Interviewer: What surface does the binder cover on this target, a DUF3291 domain-containing protein from Acidobacteriota?

Designer: A largely helical patch, bordered by strand and loop, that mixes hydrophobic and basic side chains. Every structure and every gain, loss or tie here is a computed estimate, not a measurement.

Interviewer: The target sequence is: MDTPWIKFATPDTNREYFALLSFLPLKKYRAIPAFLKFSFQIQKQLGATPGIIGYSLRAKILSRNFWTLSAWTDEKQLMDFVARIPHGQAMKAMMPHMGQTKFTKWNVLGSNLPLRWDETMERSKKGEPS

The starting antibody Fv is: VH: QVQLQESGPGLVKPSETLSLTCTVSGGSISGILIFWTWIRQSPGKGLEWIGHIVYTGETAYNPSLKSRLTISIDTSKTQFSLKLSSVTAADTAIYYCVRLDSDIDDQIWGQGTMVTVSS VL: DIQMTQSPSSLSASVGDRVTITCQASQDIDDDLNWYQQKPGKAPKLLIYDATNLQTGVPSRFSGSGSGTDFTFTISSLQPEDIATYFCQHNDGITSAFGGGTKVEIK

Here is the predicted structure of the unmutated complex.
Amino acid sequence: MDTPWIKFATPDTNREYFALLSFLPLKKYRAIPAFLKFSFQIQKQLGATPGIIGYSLRAKILSRNFWTLSAWTDEKQLMDFVARIPHGQAMKAMMPHMGQTKFTKWNVLGSNLPLRWDETMERSKKGEPS
Amino acid sequence: QVQLQESGPGLVKPSETLSLTCTVSGGSISGILIFWTWIRQSPGKGLEWIGHIVYTGETAYNPSLKSRLTISIDTSKTQFSLKLSSVTAADTAIYYCVRLDSDIDDQIWGQGTMVTVSS
Amino acid sequence: DIQMTQSPSSLSASVGDRVTITCQASQDIDDDLNWYQQKPGKAPKLLIYDATNLQTGVPSRFSGSGSGTDFTFTISSLQPEDIATYFCQHNDGITSAFGGGTKVEIK
Repeated sequence: MDTPWIKFATPDTNREYFALLSFLPLKKYRAIPAFLKFSFQIQKQLGATPGIIGYSLRAKILSRNFWTLSAWTDEKQLMDFVARIPHGQAMKAMMPHMGQTKFTKWNVLGSNLPLRWDETMERSKKGEPS
Repeated sequence: QVQLQESGPGLVKPSETLSLTCTVSGGSISGILIFWTWIRQSPGKGLEWIGHIVYTGETAYNPSLKSRLTISIDTSKTQFSLKLSSVTAADTAIYYCVRLDSDIDDQIWGQGTMVTVSS
Repeated sequence: DIQMTQSPSSLSASVGDRVTITCQASQDIDDDLNWYQQKPGKAPKLLIYDATNLQTGVPSRFSGSGSGTDFTFTISSLQPEDIATYFCQHNDGITSAFGGGTKVEIK
């Protein structure tokens, strides 16, 4: 189940942006309600977050696998967001309940936004460095 | 209290389709962590997980049965169902429907229904 | 496919005896293992989930241990009402497999 692309800014077609794909597996089904609660809080945080261009979320409940897909003006803005409350608190609370996470990062031209799930998943399979 | 009741023919001819319905009463069929499950039990194979469906329609199937198997859910009737095509004597078993609540690790089992595959 | 090898297939013990049943998974399943009790003519009843957690209402004489591939189910002091067949099950929500069962009888 994929959300639509949630847009916060219109990208310049000739500018490079910073893309992130996060893979977030959970060990147990009973961790899902807390994970979803934190996800909702983090989505609210994004509404006031400098540098966010847009995002989409993917959830596969049966396999307990979750993904985030986001585009940023630059990596610094992403890293500042990751460190802020509530995101920092959510990471700390959820890390014991997670399986092997994977983070894939790359630069993307504004003309290639919004990011697409099929293309992004192909990039992740190639094992791009994160 | 949630209760589950299996229904369907007790006798099915070889090569035909086995079709069972589980009727859910005394509670909602909604819940993202509720796995609506089919399990069977036979003298030859013991307990065998068949598969499950969640409220959104997502399914997981036993690989050995997957090519012949369909599980579906009807939220308006509070029912979920099993169809197993091209049956043989190996499909003779007691069939259980089961509500697995993965949030609180609770299980509710139906009484089971015997299905015999015979000419 | 994950296979569960359960042993013994049957056992006889006296009231008050310690009873031990084992299951071995064909690959690492972490703690995604359940234990069930089944009495004749009845559906299986969940006793233990995630290898070690006792289900609500289950007597404390029942316990489970293990992780990875090797799992043990124990009845610390066998009671007459514990005559049943016991099963292990791997279940990770994606696939599932049961052990062959252990029939427990009183001498």

Numbering runs sequentially along each chain, and each variant is compared with the parent, the best design so far. Does the binder bind better with VL Ile94Asp?

Designer: No, it's predicted to be worse. This puts a charge in place of a hydrophobic side chain in CDR-L3. Neither parent nor variant has a reliable pose, so contacts can't tell us why.

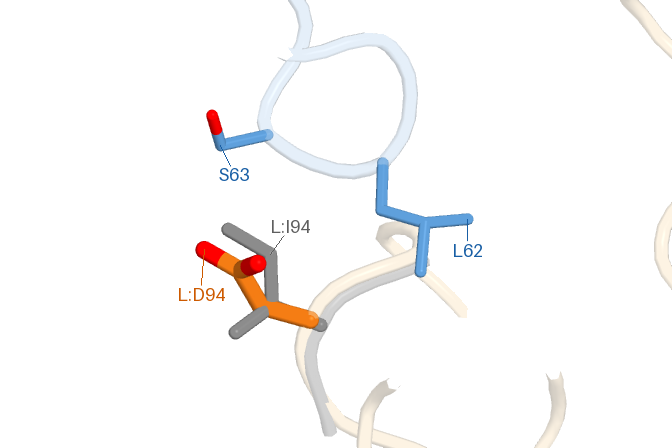
VL Ile94Asp near target Leu62 and Ser63, with the old side chain gray, the new one orange and target residues blue. Here and below, any dashes link polar atoms that lie close in one sampled model; the text goes by what most predictions agree on, which may be fewer bonds.

Interviewer: Is VH Ser102Asp/Asp103Gly an upgrade?

Designer: No, a predicted downgrade. The pair shifts an acid one place along CDR-H3 and leaves a flexible glycine behind. The docking stays uncertain, and neither mutation can be blamed alone.

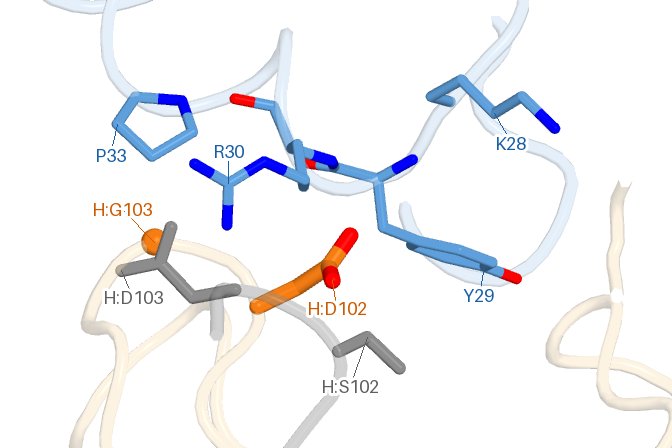
VH Ser102Asp/Asp103Gly with target Lys28, Tyr29, Arg30 and Pro33.

Interviewer: Say what VH His52Phe does to the interaction.

Designer: Nothing notable; the predicted interaction holds. A polar ring in CDR-H2 becomes a nonpolar one without settling the pose, so the parent stays.

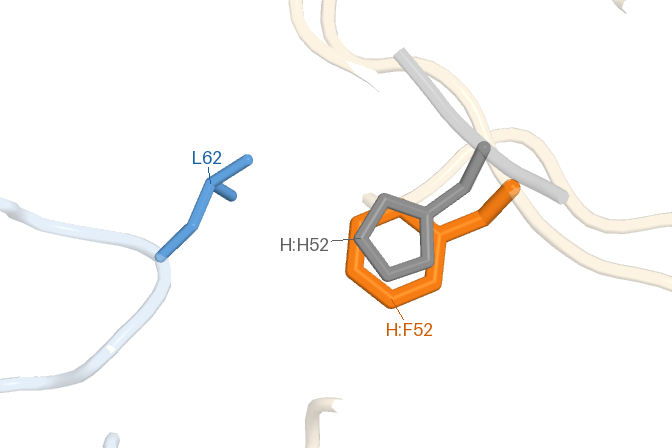
VH His52Phe with target Leu62.

Interviewer: Does VL Asp92Ala improve binding?

Designer: No, it's computed to be worse. CDR-L3 loses an acid that might suit a basic surface, though without a dependable pose that is conjecture.

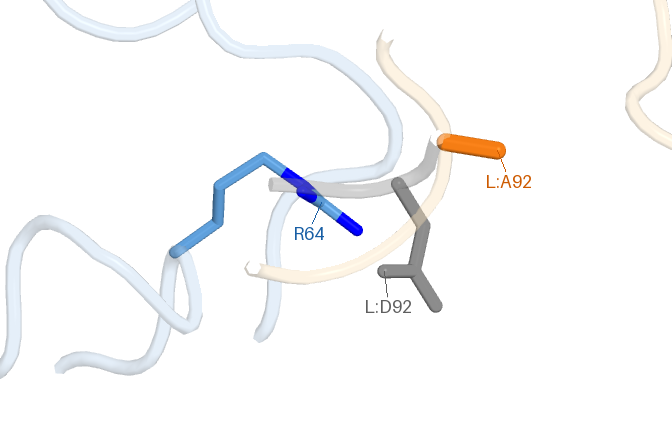
VL Asp92Ala with target Arg64.

Interviewer: Is VL Asp31Pro/Gly93Ile a step up?

Designer: No, a predicted step down. Proline replaces an acid in CDR-L1, and isoleucine replaces glycine in CDR-L3. Both restrict the backbone, but there are no trustworthy contacts to explain the loss.

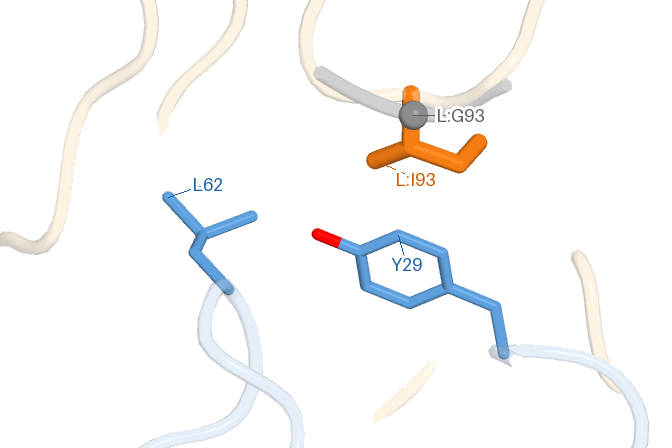
VL Gly93Ile with target Tyr29 and Leu62, the old binder laid onto the new pose.

Interviewer: What does VH Phe35Tyr do?

Designer: It loosens the modelled interaction. The CDR-H1 ring gains a hydroxyl, which can be costly to bury, though the placement is too uncertain to show that.

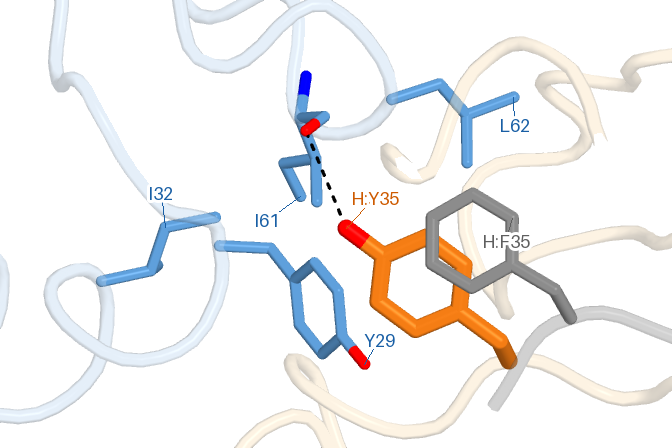
VH Phe35Tyr with target Tyr29, Ile32, Ile61 and Leu62.

Interviewer: Is binding better with VL Asp50Ser?

Designer: No, it's predicted to be about the same. With the pose still unresolved, removing this CDR-L2 charge makes little difference, and the aspartate stays.

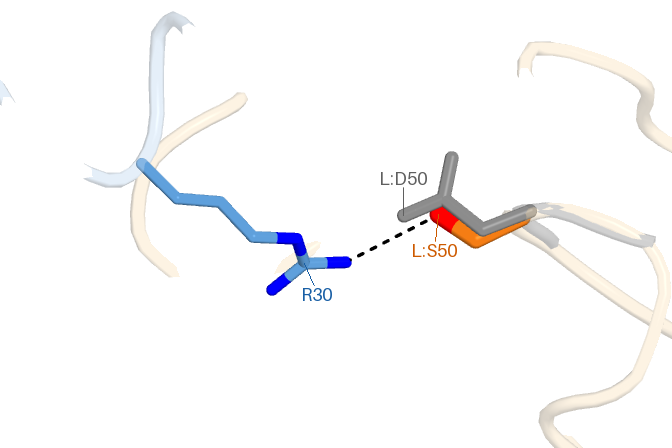
VL Asp50Ser with target Arg30, the old binder laid onto the new pose.

Interviewer: Is VH Phe35Leu an upgrade?

Designer: No, a computed downgrade, again without a firm pose. Leucine is hydrophobic but smaller and not flat. Since tyrosine also loses, I infer that this position prefers a plain aromatic ring.

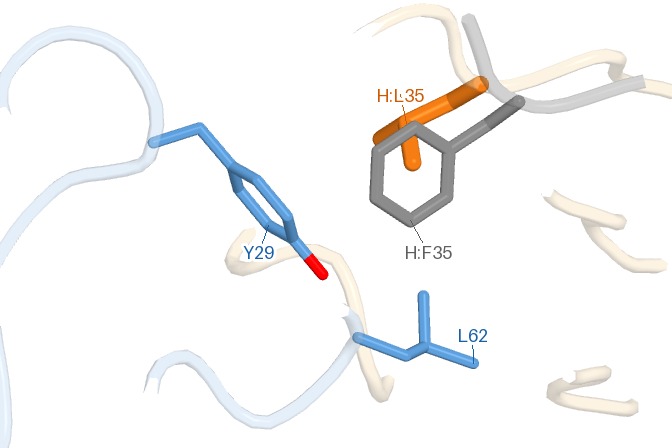
VH Phe35Leu with target Tyr29 and Leu62.

Interviewer: Say what VH Ser102Ile does.

Designer: It greatly tightens the predicted interaction. Where serine gave no credible pose, isoleucine in CDR-H3 now rests against target Tyr29. A branched hydrocarbon suits an aromatic ring and plausibly anchors the binder. This variant becomes the parent.

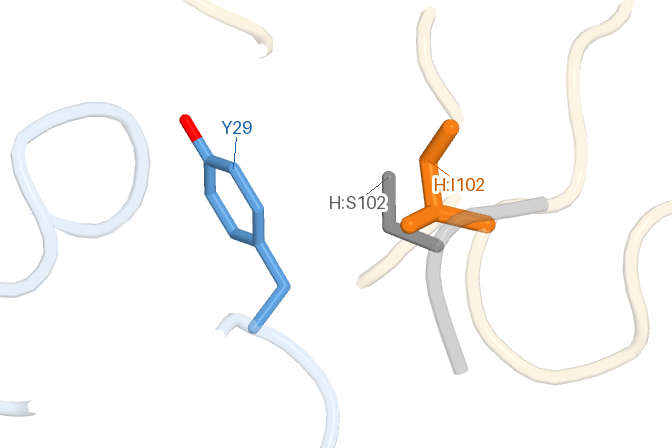
VH Ser102Ile with target Tyr29.

Interviewer: Does it bind better with VH Ile32Ser/VL Ile94Leu?

Designer: No, the prediction is worse. VH Ile32 in CDR-H1 lies against target Leu36 and Ile61, while serine keeps no lasting contact. VL position 94 goes from grazing target Tyr29 and Leu62 to packing against Leu62. The lost hydrophobic cover at VH 32 is the likelier cause, but it isn't isolated.

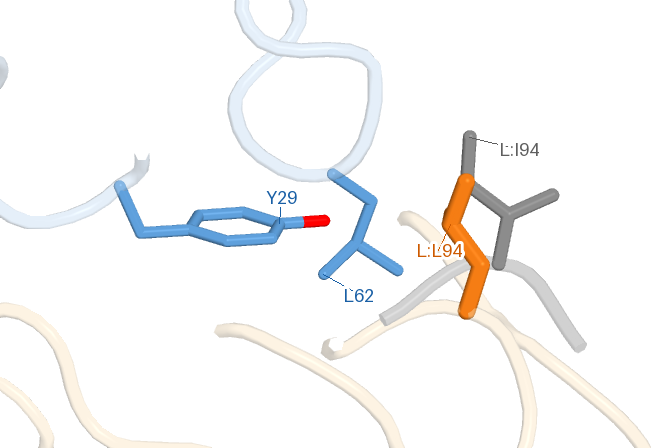
VL Ile94Leu with target Tyr29 and Leu62.

Interviewer: Is VL Asp32Gln an upgrade?

Designer: Yes, a predicted upgrade, and it is carried forward. Neither side chain at this CDR-L1 position holds onto the target. Elsewhere, the VH Asp103 backbone gains a hydrogen bond to target Arg30, while VL Asp50 loses its salt bridge to that arginine. The contacts don't clearly account for the gain.

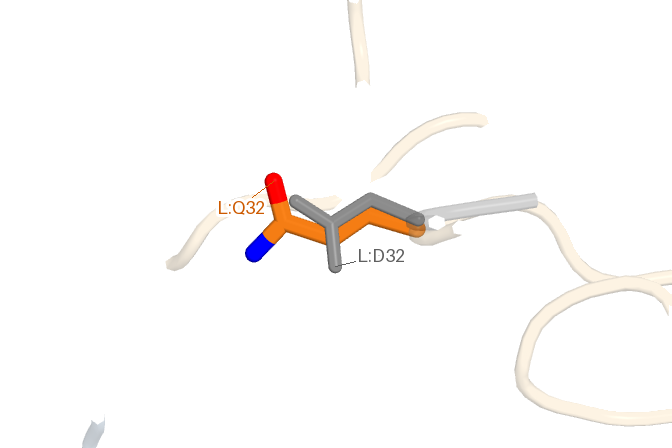
VL Asp32Gln, with no target residue close enough to draw.

Interviewer: What does VH Ile32Met/VL Ile94Leu do to the interaction?

Designer: It tightens it in the model, giving a new parent. In this parent's pose, VH Ile32 reaches only target Leu36, whereas the longer, flexible methionine spans Leu36 and Ile61. VL Leu94 keeps the contact with target Leu62, adds Ser63, and forms a backbone-to-backbone hydrogen bond with Leu62.

Nearby, VH Leu33 moves from target Tyr29 to Leu36, VH Ala60 meets Leu62, and VH Glu58 hydrogen-bonds to the Ser63 backbone. The bond from VH Asp103 to target Arg30 goes. Neither mutation earns the credit alone.

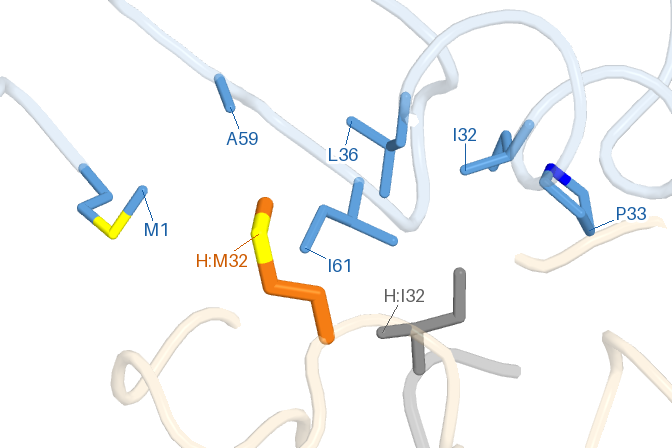
VH Ile32Met with target Met1, Ile32, Pro33, Leu36, Ala59 and Ile61.

Interviewer: Does VH Tyr55Trp bind better?

Designer: No, it's expected to bind worse. Tyrosine in CDR-H2 only brushes target Met1, and tryptophan presses against it. But VH Met32 loses target Ile61, VH Leu33 loses Leu36, and VH Glu58 loses its bond to Ser63. The larger ring seems to gain a peripheral contact at the expense of central ones.

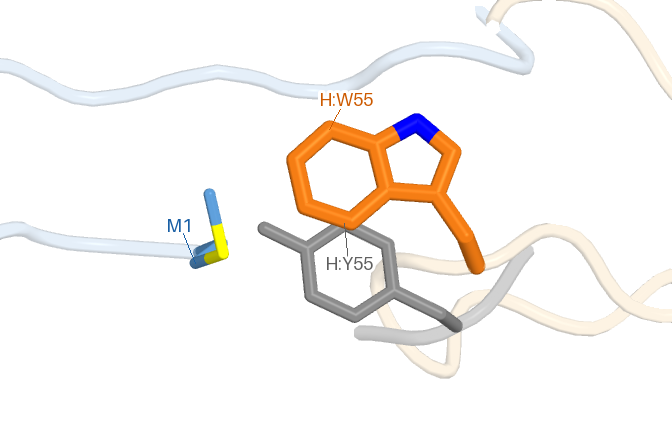
VH Tyr55Trp with target Met1.

Interviewer: Is VH Phe35Leu/Leu100Tyr an upgrade?

Designer: No, a large predicted downgrade. Leucine at 35 still touches target Tyr29 and Leu62, as phenylalanine does, and CDR-H3 position 100 has no stable target contact either way. VH Glu58 loses its bond to target Ser63, and VL Asp50 stops packing against Arg30. Phe35Leu already loses alone, and the bulkier tyrosine may disturb the loops further.

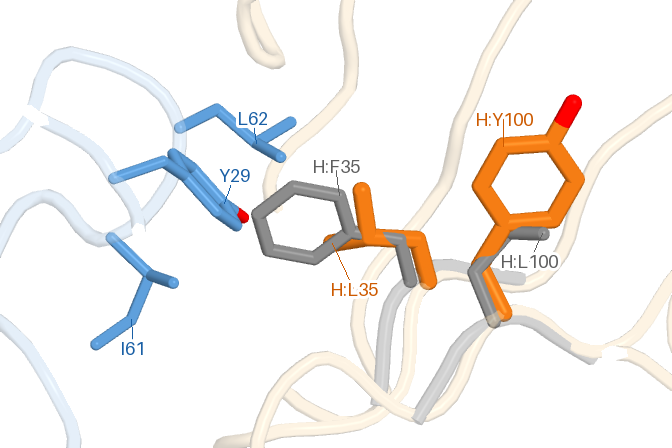
VH Phe35Leu/Leu100Tyr with target Tyr29, Ile61 and Leu62.

Interviewer: Say what VL Asp50Gln/Asp92Tyr does.

Designer: It sharply loosens the computed interaction. In the current parent, VL Asp50 again has its salt bridge to target Arg30; neutral glutamine keeps only the packing. VL Asp92 has a backbone hydrogen bond to target Arg64, while tyrosine makes no steady contact. VL Gly93 picks up a backbone bond to Arg64 and VH Phe35 gains target Ile61, but these apparently can't offset removing two acids beside arginines.

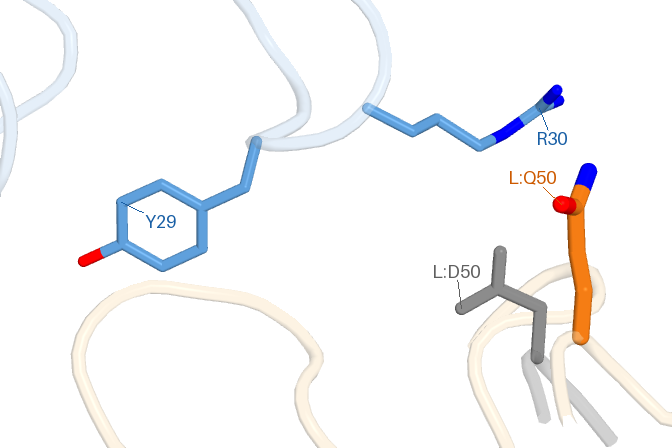
VL Asp50Gln with target Tyr29 and Arg30.

Interviewer: Is binding better with VH Val54Trp/VL Asp50Gly?

Designer: No, it's predicted to be far worse. VH Val54 in CDR-H2 sits against target Leu62. Tryptophan instead meets Met1, Ala59 and Ile61, and seems to displace VH Met32, which loses Leu36 and Ile61. Glycine gives up the salt bridge and hardly reaches target Arg30. New contacts from VL Gln32 to target Lys28 and from VL Tyr49 to Arg30 don't compensate. Either mutation could be responsible.

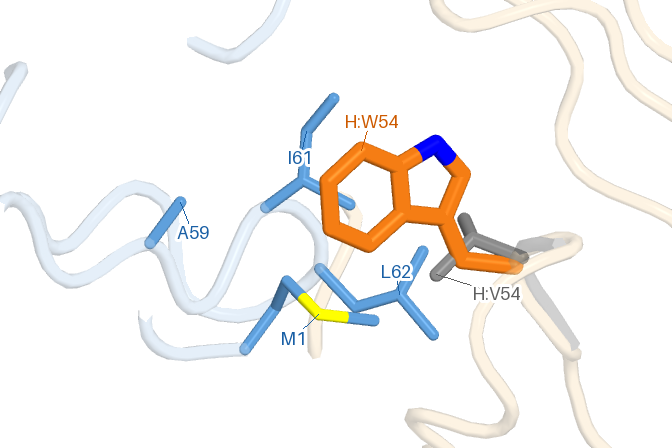
VH Val54Trp with target Met1, Ala59, Ile61 and Leu62.

Interviewer: Is VH Met32Tyr/VL Asn91Asp an upgrade?

Designer: No, a modelled downgrade. Tyrosine keeps target Leu36 but loses Ile61, and CDR-L3 position 91 loses its faint touch on target Tyr29. VH Leu33 slips from target Leu36 back to Tyr29, VH Ala60 leaves Leu62, and VH Glu58 loses its bond to Ser63. A rigid ring may fit less well than methionine, though the new charge could also contribute.

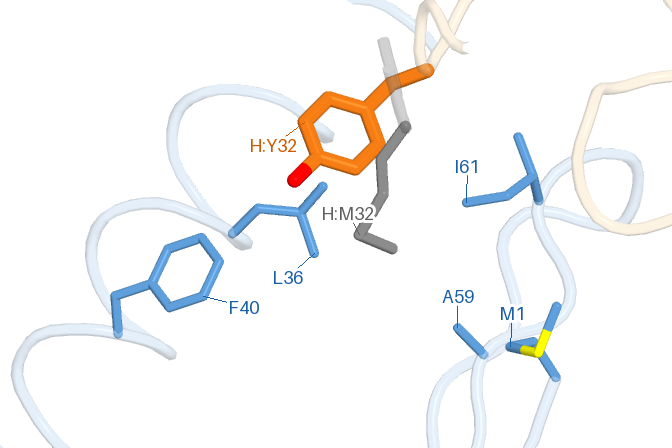
VH Met32Tyr with target Met1, Leu36, Phe40, Ala59 and Ile61.

Interviewer: Which design comes out best overall?

Designer: The one carrying VH Ile32Met/Ser102Ile and VL Asp32Gln/Ile94Leu. It is predicted to bind far better than the start, with moderate confidence in the interface.

Its sequence is: VH: QVQLQESGPGLVKPSETLSLTCTVSGGSISGMLIFWTWIRQSPGKGLEWIGHIVYTGETAYNPSLKSRLTISIDTSKTQFSLKLSSVTAADTAIYYCVRLDIDIDDQIWGQGTMVTVSS VL: DIQMTQSPSSLSASVGDRVTITCQASQDIDDQLNWYQQKPGKAPKLLIYDATNLQTGVPSRFSGSGSGTDFTFTISSLQPEDIATYFCQHNDGLTSAFGGGTKVEIK

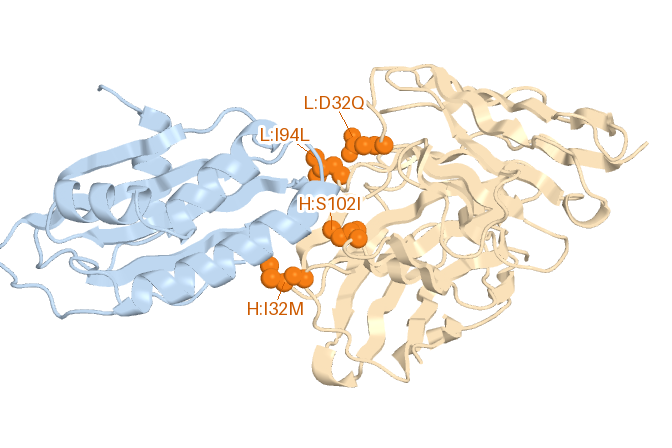
The final complex, with the target pale blue, the binder pale orange and side chains that differ from the start as orange spheres.

Interviewer: What does this target want from a binder?

Designer: The predictions favor well-fitted hydrophobic side chains in the center. VH Ile102, the clearest single gain, covers target Tyr29 and Ile32. VH Met32 and Leu33 share target Leu36, with the methionine reaching Ile61. Target Leu62 is surrounded by VH Phe35, His52, Val54 and Ala60 and VL Leu94, while VH Glu58 hydrogen-bonds to the target backbone from Ile61 to Ser63.

Around that center, they favor acids facing basic residues: VL Asp30 and Asp31 at target Lys28, and VL Asp50 at Arg30, although serine at 50 is neutral before a pose emerges. VL Asp92, whose backbone meets target Arg64, is worth keeping, and VL 32 does better as glutamine than as aspartate.

They disfavor tyrosine or leucine at VH 35, tryptophan at VH 55 and aspartate at VL 94. Less certainly, since these come in pairs, they argue against serine or tyrosine at VH 32, tryptophan at VH 54 and removing the acids that face the target's arginines.